# Side-chain preferences of a minibinder against a RidA family protein

The target is a RidA family protein from Alphaproteobacteria, with the sequence: MNADDPLASEAVDADGIAAPFGAYSQAVIAPSGRRLMVFSGRLGVAADGSCPQGVRAQAELILRDIDLLLRAAGGDRSDVLRLSAFVTERAHMGDYMKARDAWVSDLDPLPASTLMIVSGFTRPEFLVEIEALAALR

The starting design is a minibinder of 63 residues: MKLTLLKVTVVKLPEDNEEYPDYGKYLHDIYEDEKGNLYEVKTFYAKGGDDSIEPKKIVKKLN

Predicted structure:
């Protein structure tokens, strides 16, 4: 972080470990005194109960919900320490990463990341779930 | 320009729509900038959830 916010989160890296696969930090340290915001995992369902087909649309809807929750708590994307995501097929990973990469593109530091394949969710049309961890002022 | 998301909904397109024949739905966003201007952003996704077709984004200032 270039120093206009001396209380910004800090990305941590180490010599001799493999580079990130994509747009994420290896680790992130939150500043002292922040309030932890822990999100329930979110699925790609709109307020009216509709679920858009496709992993890209579902991931983008979830990330918008995360934006709205952050705003409701007085924060924004720059407060996110990590995104953990779960998809139902390996073929979905690339399209999830496109959505994630766009969402984090202006952040410094980039959030940490977990991405894995799971058997499924509560309804068969859900292809992706995302949970965030944030540190609010 | 910093945009703050105020609202998102999902809108289903008619199956026979002529304007965006490869697309089946869009995310309908309302954003606000620091001066209070409102922007509508529609992000269109392929019919049947075909992620090989790139989303199409259209931005319109509302006020």
């Amino acid at each position: 972080m270039n120093a206009d916010d001396p209380l910004a989160s800090e990305a941590v890296d180490a010599d001799g470990i493999a580079a990130p696969f994509g747009a994420y930090s290896q680790a992130v340290i939150a500043p002292s005194g922040r309030r932890l915001m822990v999100f329930s995992g979110r699925l790609g369902v709109a307020a009216d109960g509709s679920c858009p087909q496709g992993v890209r649309a579902q991931a983008e809807l979830i990330l918008r919900d995360i934006d709205l929750l952050l705003r409701a708590a007085g924060g924004d994307r720059s407060d996110v320490l990590r995104l953990s995501a779960f998809v139902t097929e390996r073929a979905h990973m690339g399209d999830y990463m496109k959505a994630r990469d766009a969402w984090v593109s202006d952040l410094d530091p980039l959030p940490a990341s977990t991405l894995m394949i799971v058997s499924g969710f509560t309804r068969p049309e859900f292809l992706v779930e995302i949970e965030a961890l944030a540190a609010l002022r | 320009m910093k945009l703050t998301l105020l609202k998102v909904t999902v809108v289903k397109l008619p199956e026979d729509n002529e304007e965006y024949p490869d697309y089946g739905k869009y995310l309908h966003d309302i954003y606000e900038d620091e001066k209070g201007n409102l922007y509508e952003v529609k992000t269109f996704y392929a019919k049947g959830g075909d992620d090989s077709i790139e989303p199409k984004k259209i931005v319109k200032k509302l006020n």

All structures are computed, and the effects on binding are estimates drawn from them that no experiment has tested.

1. The K2F+L5A variant's affinity for the target is estimated to be far lower than that of the starting design, which remains the current lead. Binder K2 forms a salt bridge with target D76, and binder L5 rests against target R64 and L68. Phenylalanine removes the charge, alanine removes most of the nonpolar side chain, and the candidate cannot be placed reliably on the target. Either loss could be responsible.

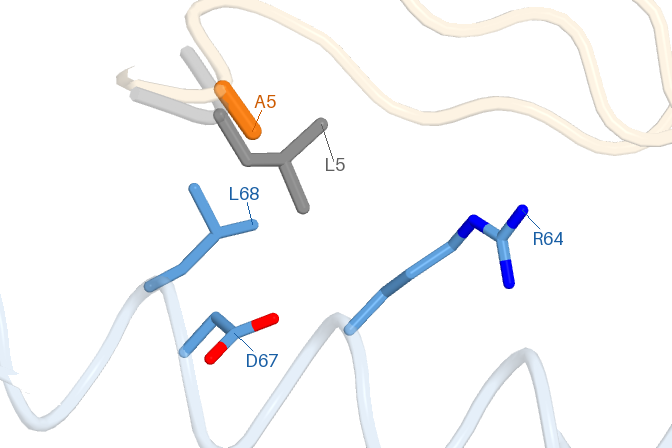
L5A is overlaid on the earlier pose near target R64, D67 and L68, with the old side chain gray, the new one orange and target residues blue. Here and below, any dashes link polar atoms that lie close in one sampled model; the text counts only contacts that most of the models share.

2. If the binder is given L5F+V10T, it will likely bind the target much worse, and neither mutation is kept. In the current lead, L5 meets target R64 and L68, while V10 covers the nonpolar target residues A46, P52 and L61. No convincing complex emerges for the candidate. The aromatic ring may fit poorly where leucine lay, or the threonine hydroxyl may be unsuited to a hydrophobic patch.

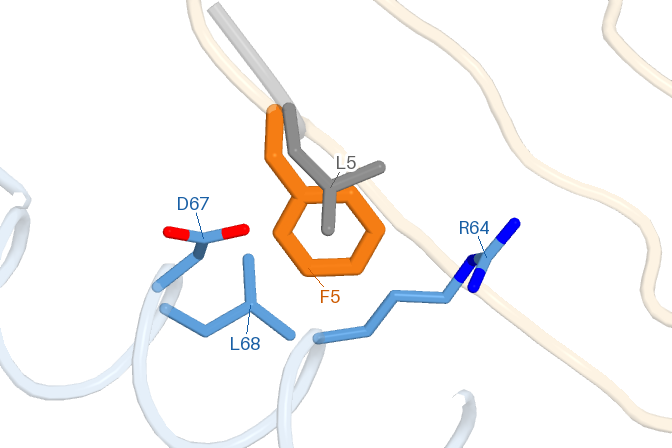
L5F is superposed on the earlier pose beside target R64, D67 and L68.

3. With L5R+L6M+V8A in place, the binder is predicted to underperform the current lead by a wide margin. All three positions lie in the binder's first strand: L5 contacts target R64 and L68, L6 grazes target L68 and R71, and V8 lies against target L61 and R64. The candidate's placement is uncertain. An arginine beside target R64 could be repelled and alanine could leave a gap, but the effects cannot be separated.

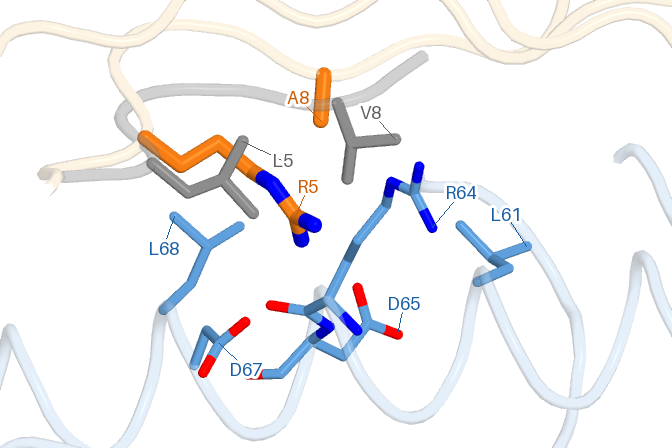
L5R and V8A are laid onto the earlier pose with target L61, R64, D65, D67 and L68.

4. If T4L is applied to the binder, binding is expected to go down, so threonine stays. Binder T4, in the first strand, leans on target R71, whereas the leucine variant has no well-defined binding mode. A small, β-branched residue may suit this strand position better than a longer, wholly nonpolar one.

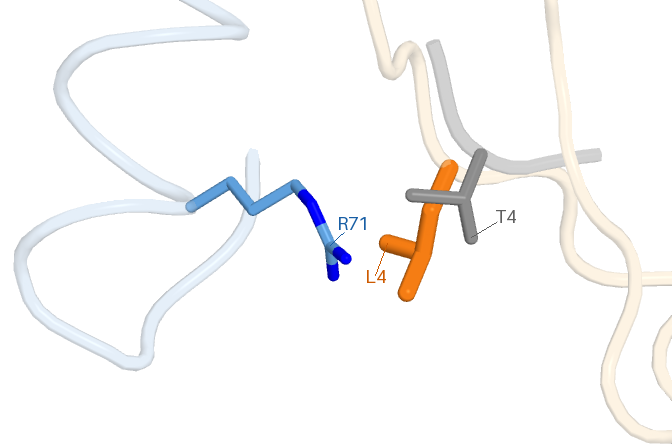
T4L is shown with target R71.

5. Once L27I is made, the modeled binder grips the target far more loosely than the current lead does. L27 projects from the binder's second strand onto E60, L61 and R64 of a target helix, and no dependable arrangement is found with isoleucine. Because the two residues are isomers of similar hydrophobicity, shape is the likely issue: branching next to the backbone may spoil the fit against the helix.

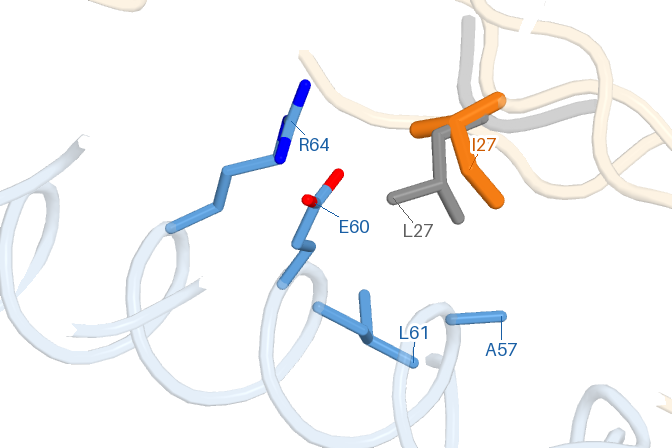
L27I is overlaid on the earlier pose among target A57, E60, L61 and R64.

6. The V10Y+G48D variant's affinity is estimated to be far higher than that of the current lead, and both mutations are carried forward. At binder position 10, tyrosine keeps valine's contacts with target A46 and P52, gives up L61 and reaches S50. Binder loop residue 48 hydrogen-bonds to target Q53 through its backbone, whether it is glycine or aspartate. A broad ring lying along the target loop is therefore the more plausible source of the gain, although neither mutation is tested alone.

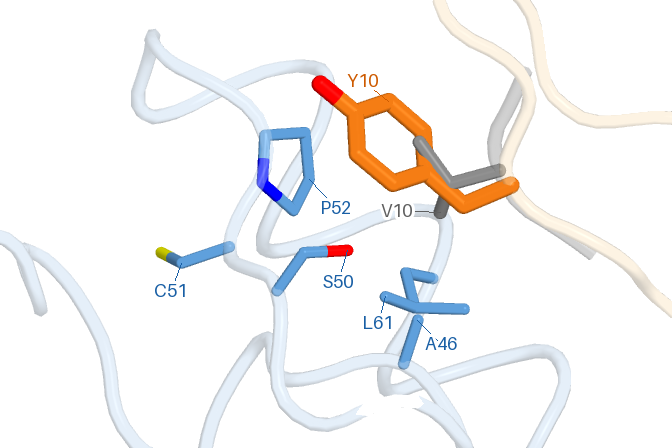
V10Y is shown with target A46, S50, C51, P52 and L61.

7. Given K7M, the binder will likely bind the target much worse, and lysine is retained. K7, in the binder's first strand, only brushes target L68, yet the methionine variant cannot be positioned with any certainty. So marginal a contact does not explain the size of the loss.

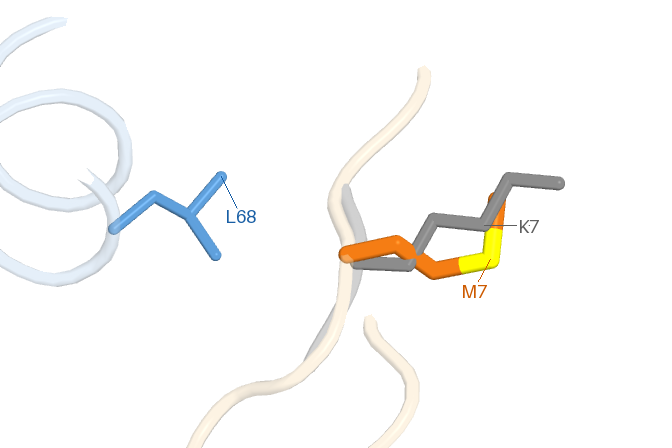
K7M appears beside target L68.

8. With L6M+G49H in place, the binder is predicted to underperform the current lead, and the pair is dropped. Binder M6 preserves leucine's packing against target R71, and the backbones of binder M6 and L5 both gain hydrogen bonds to that arginine. Where binder G49 scarcely reaches target Q53 and G54, histidine lies against G54 and hydrogen-bonds to its backbone. These additions leave the decline unexplained, and they show that more contacts need not mean better predicted binding.

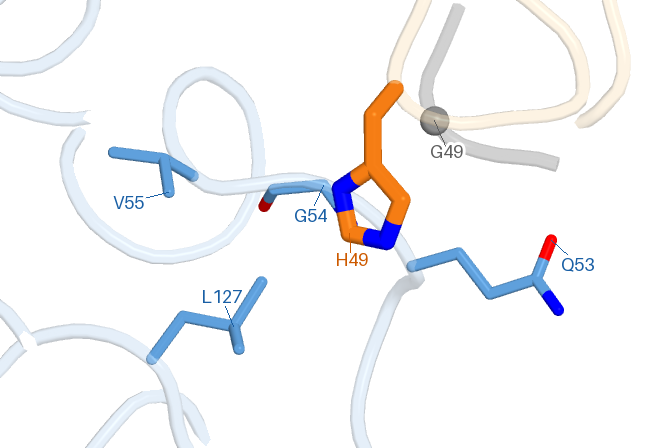
G49H is shown with target Q53, G54, V55 and L127.

9. If Y45N is applied, computed binding falls steeply, so tyrosine is kept. From the binder's third strand, Y45 lies across target R56, A57 and E60 and forms a hydrogen bond with E60. The asparagine variant yields no trustworthy complex. Its amide can form hydrogen bonds, but it is probably too short to replace both the reach and the packing surface of tyrosine.

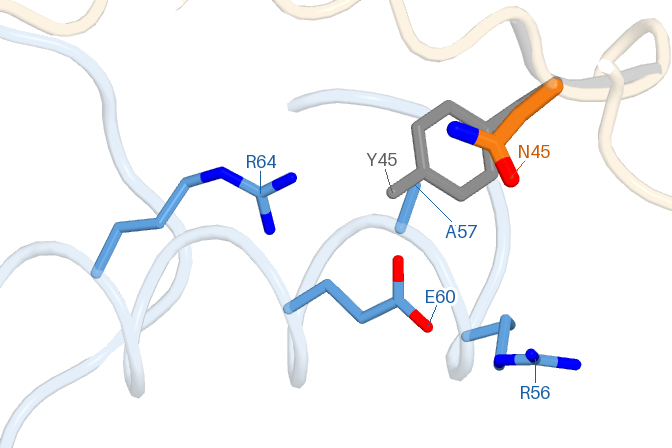
Y45N is superposed on the earlier pose near target R56, A57, E60 and R64.

10. Once L5E is made, the binder is expected to hold the target far more loosely than the current lead does. Leucine's contacts with target R64 and L68 give way to an unresolved binding mode, even though glutamate could in principle pair with arginine. This candidate isolates binder position 5. Together with the earlier combinations containing alanine, phenylalanine and arginine, it suggests a need for an aliphatic side chain of about leucine's size.

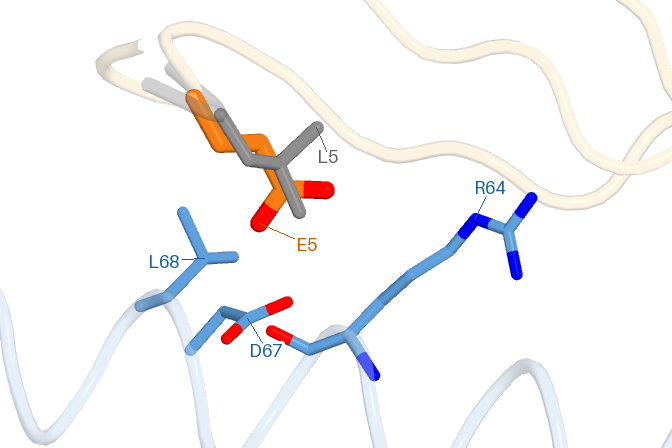
L5E is laid onto the earlier pose with target R64, D67 and L68.

11. The V8T+K25H+D48G variant's affinity is estimated to be higher than that of the current lead, which it replaces. Binder T8 keeps valine's contact with target R64 but loses L61. In the binder's second strand, H25 retains lysine's hydrogen bond to the backbone of target Q53 and adds packing against P52 and Q53. Binder residue 48 returns to glycine with its backbone bond to Q53 intact, so aspartate appears dispensable. The new packing by histidine may account for the gain, but the mutations are assessed only together.

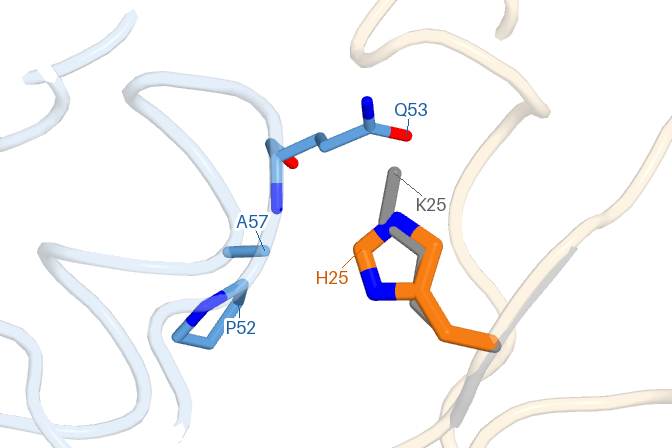
K25H is shown with target P52, Q53 and A57.

12. If the binder is given L6V+K7A+D29N, it will likely bind far worse, and the current lead stands. Binder L6 has only glancing contact with target L68 and R71, as does binder K7 with L68. By contrast, D29 in the second strand lies against target R64 and forms a salt bridge with it. The candidate has no reliable placement. Neutralizing the aspartate is a plausible cause, although position 7 has already proved sensitive on its own.

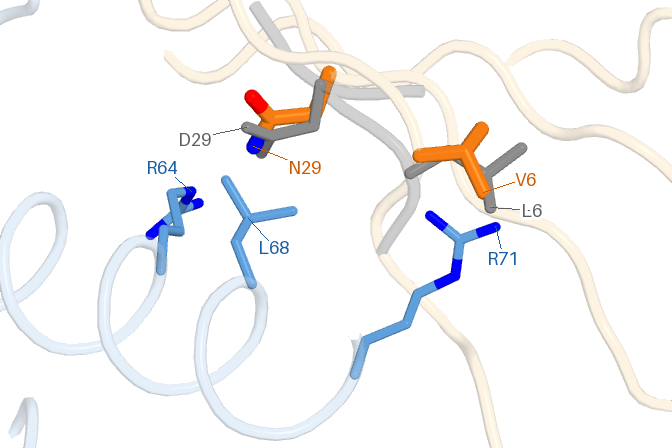
D29N and L6V are overlaid on the earlier pose near target R64, L68 and R71.

13. With T8E in place, the binder is predicted to fall far short of the current lead. Binder T8 sits against target R64, and the glutamate variant settles into no clear orientation. Valine and threonine, both accommodated here, are compact and β-branched. A longer, charged side chain may crowd the target helix or bring its carboxylate too near target D65.

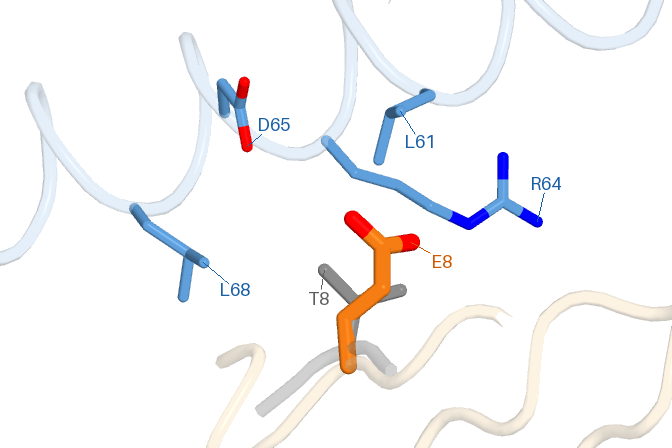
T8E is superposed on the earlier pose among target L61, R64, D65 and L68.

14. If Y10R+L27F+Y45N is applied, binding is expected to drop sharply, and none of the mutations is adopted. Three binder packing residues change at once: Y10 on target A46, S50 and P52, L27 on target E60, L61 and R64, and Y45 on target R56, A57 and E60. No credible complex is obtained. Since Y45N alone causes a large predicted loss, little can be concluded about the other two.

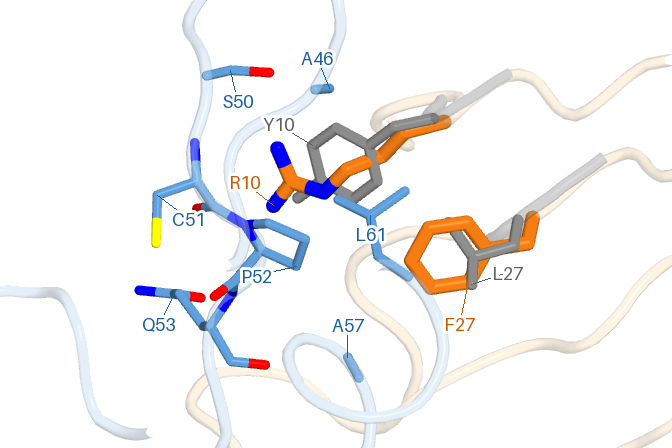
Y10R and L27F are laid onto the earlier pose with target A46, S50, C51, P52, Q53, A57 and L61.

15. Once L27F+D29L is made, the modeled grip on the target is much looser than that of the current lead. Binder L27 and D29 lie on the same face of the second strand and both touch target R64, but the contacts of their replacements cannot be assigned. Leucine at position 29 cannot form the salt bridge, and phenylalanine may be too bulky for a site that disfavors even isoleucine.

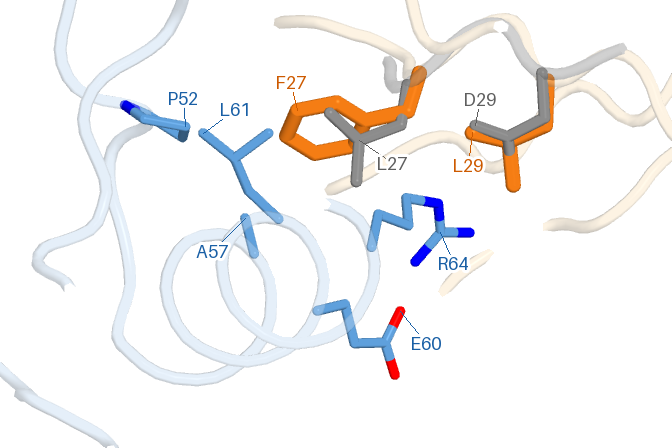
L27F and D29L are overlaid on the earlier pose near target P52, A57, E60, L61 and R64.

16. The D29Y+K47F variant's affinity is estimated to be far lower than that of the current lead. Binder K47 occupies a loop with no persistent target contact, whereas binder D29 pairs with target R64. The candidate's position on the target is undetermined. Loss of the charge pair is again the simplest reading, though an effect of phenylalanine on the loop cannot be excluded.

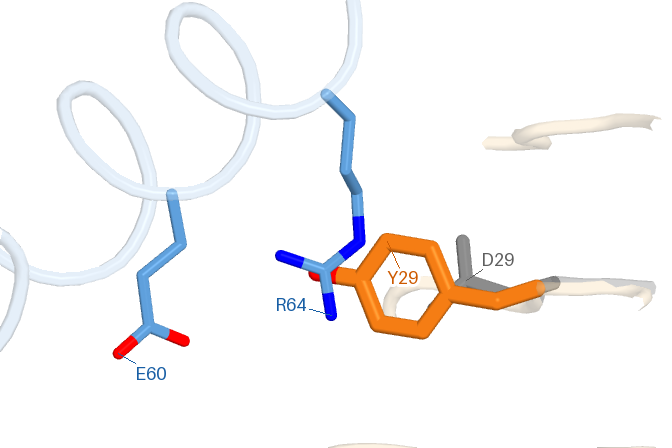
D29Y is superposed on the earlier pose beside target E60 and R64.

17. Given H25Q, the binder will likely bind the target better, and this candidate becomes the current lead. Glutamine preserves histidine's packing against target Q53 and the hydrogen bond to its backbone, but no longer rests on target P52. Elsewhere, binder D51 loses a hydrogen bond to the backbone of target V55. The contacts alone do not explain the gain; possibly the flexible amide meets the target backbone with better geometry.

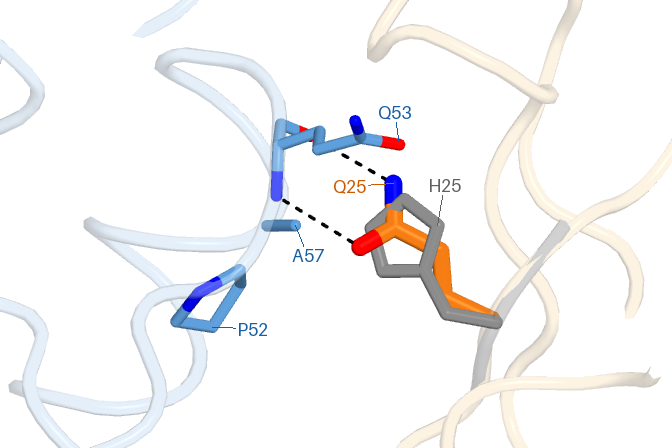
H25Q is shown with target P52, Q53 and A57.

18. With K7E+Y10V+K35D in place, the binder is predicted to underperform the current lead, and the set is discarded. Binder residue 7 still only skims target L68, and binder residue 35 makes no lasting contact in either form. Valine at position 10 keeps target A46 and P52 but exchanges S50 and C51 for L61. Binder Q25 gains contact with target P52, while binder D51 loses a hydrogen bond to the backbone of target R56. The result is consistent with a preference for tyrosine, although two charge reversals accompany its removal.

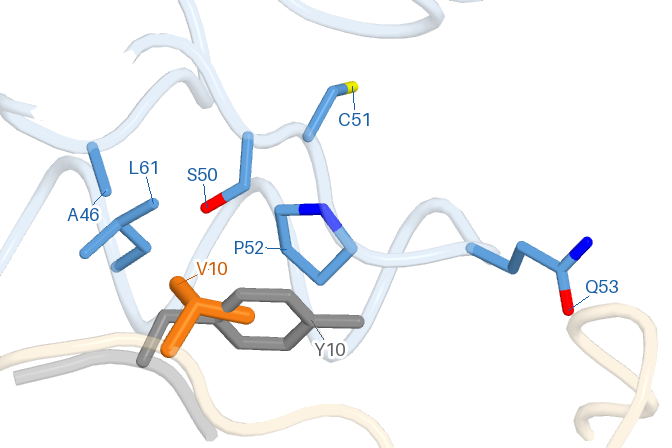
Y10V is shown with target A46, S50, C51, P52, Q53 and L61.

19. If D29E is applied, computed binding goes down greatly, and aspartate is retained. Glutamate keeps both the packing and the salt bridge with target R64, and binder Y31 gains a hydrogen bond to that arginine. However, R64 loses its contact with binder L27 and its hydrogen bond with binder T43, and binder Y45 no longer hydrogen-bonds to target E60. The extra methylene probably displaces the arginine, preserving the charge pair at the expense of the surrounding network.

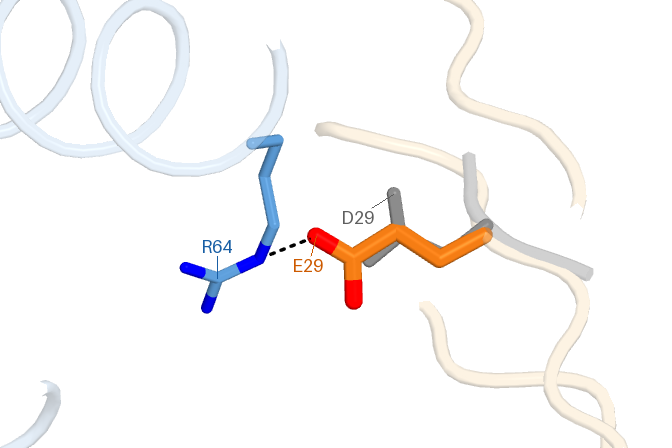
D29E appears beside target R64.

The best design overall is candidate 17, which differs from the start by V8T+V10Y+K25Q. Its interface is modeled with confidence, and its predicted binding is far better than that of the starting design.

Its sequence is: MKLTLLKTTYVKLPEDNEEYPDYGQYLHDIYEDEKGNLYEVKTFYAKGGDDSIEPKKIVKKLN

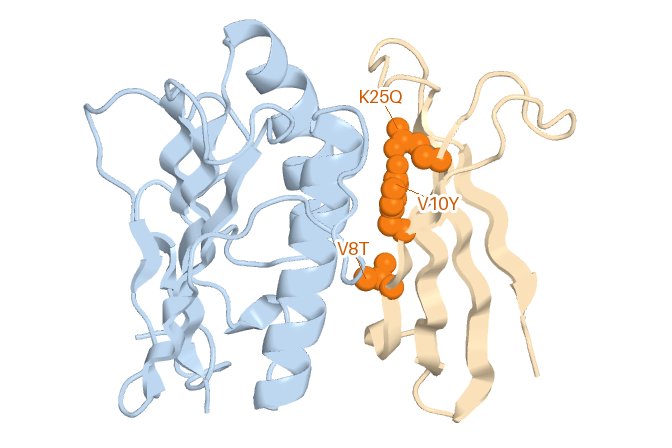
The whole final complex is shown with the target pale blue, the binder pale orange and the side chains that differ from the start as orange spheres.

The predictions favor a binder whose strands fit closely against the target helix around R64. Binder L5, L27, D29 and Y45 carry this surface, and a single substitution at each causes a large predicted loss. Positions 5 and 27 favor the aliphatic shape of leucine, position 29 a short carboxylate that pairs with target R64 alongside the hydrogen bond from binder T43, and position 45 an aromatic ring able to hydrogen-bond to target E60. Small β-branched residues suit binder positions 4 and 8.

At the adjoining target loop, the predictions favor glutamine at binder position 25, bonded to the backbone of target Q53, and probably tyrosine at position 10, spread over target A46, S50, C51 and P52. Salt bridges from binder K2 to target D76 and from binder E54 to target K98 persist, but their individual worth is untested. The changes to avoid are an acidic residue at binder position 5 or 8, a short side chain at 45, leucine at 4, methionine at 7 and probably any loss of charge at 29. Near target R64, even mutations as conservative as L27I and D29E are strongly disfavored.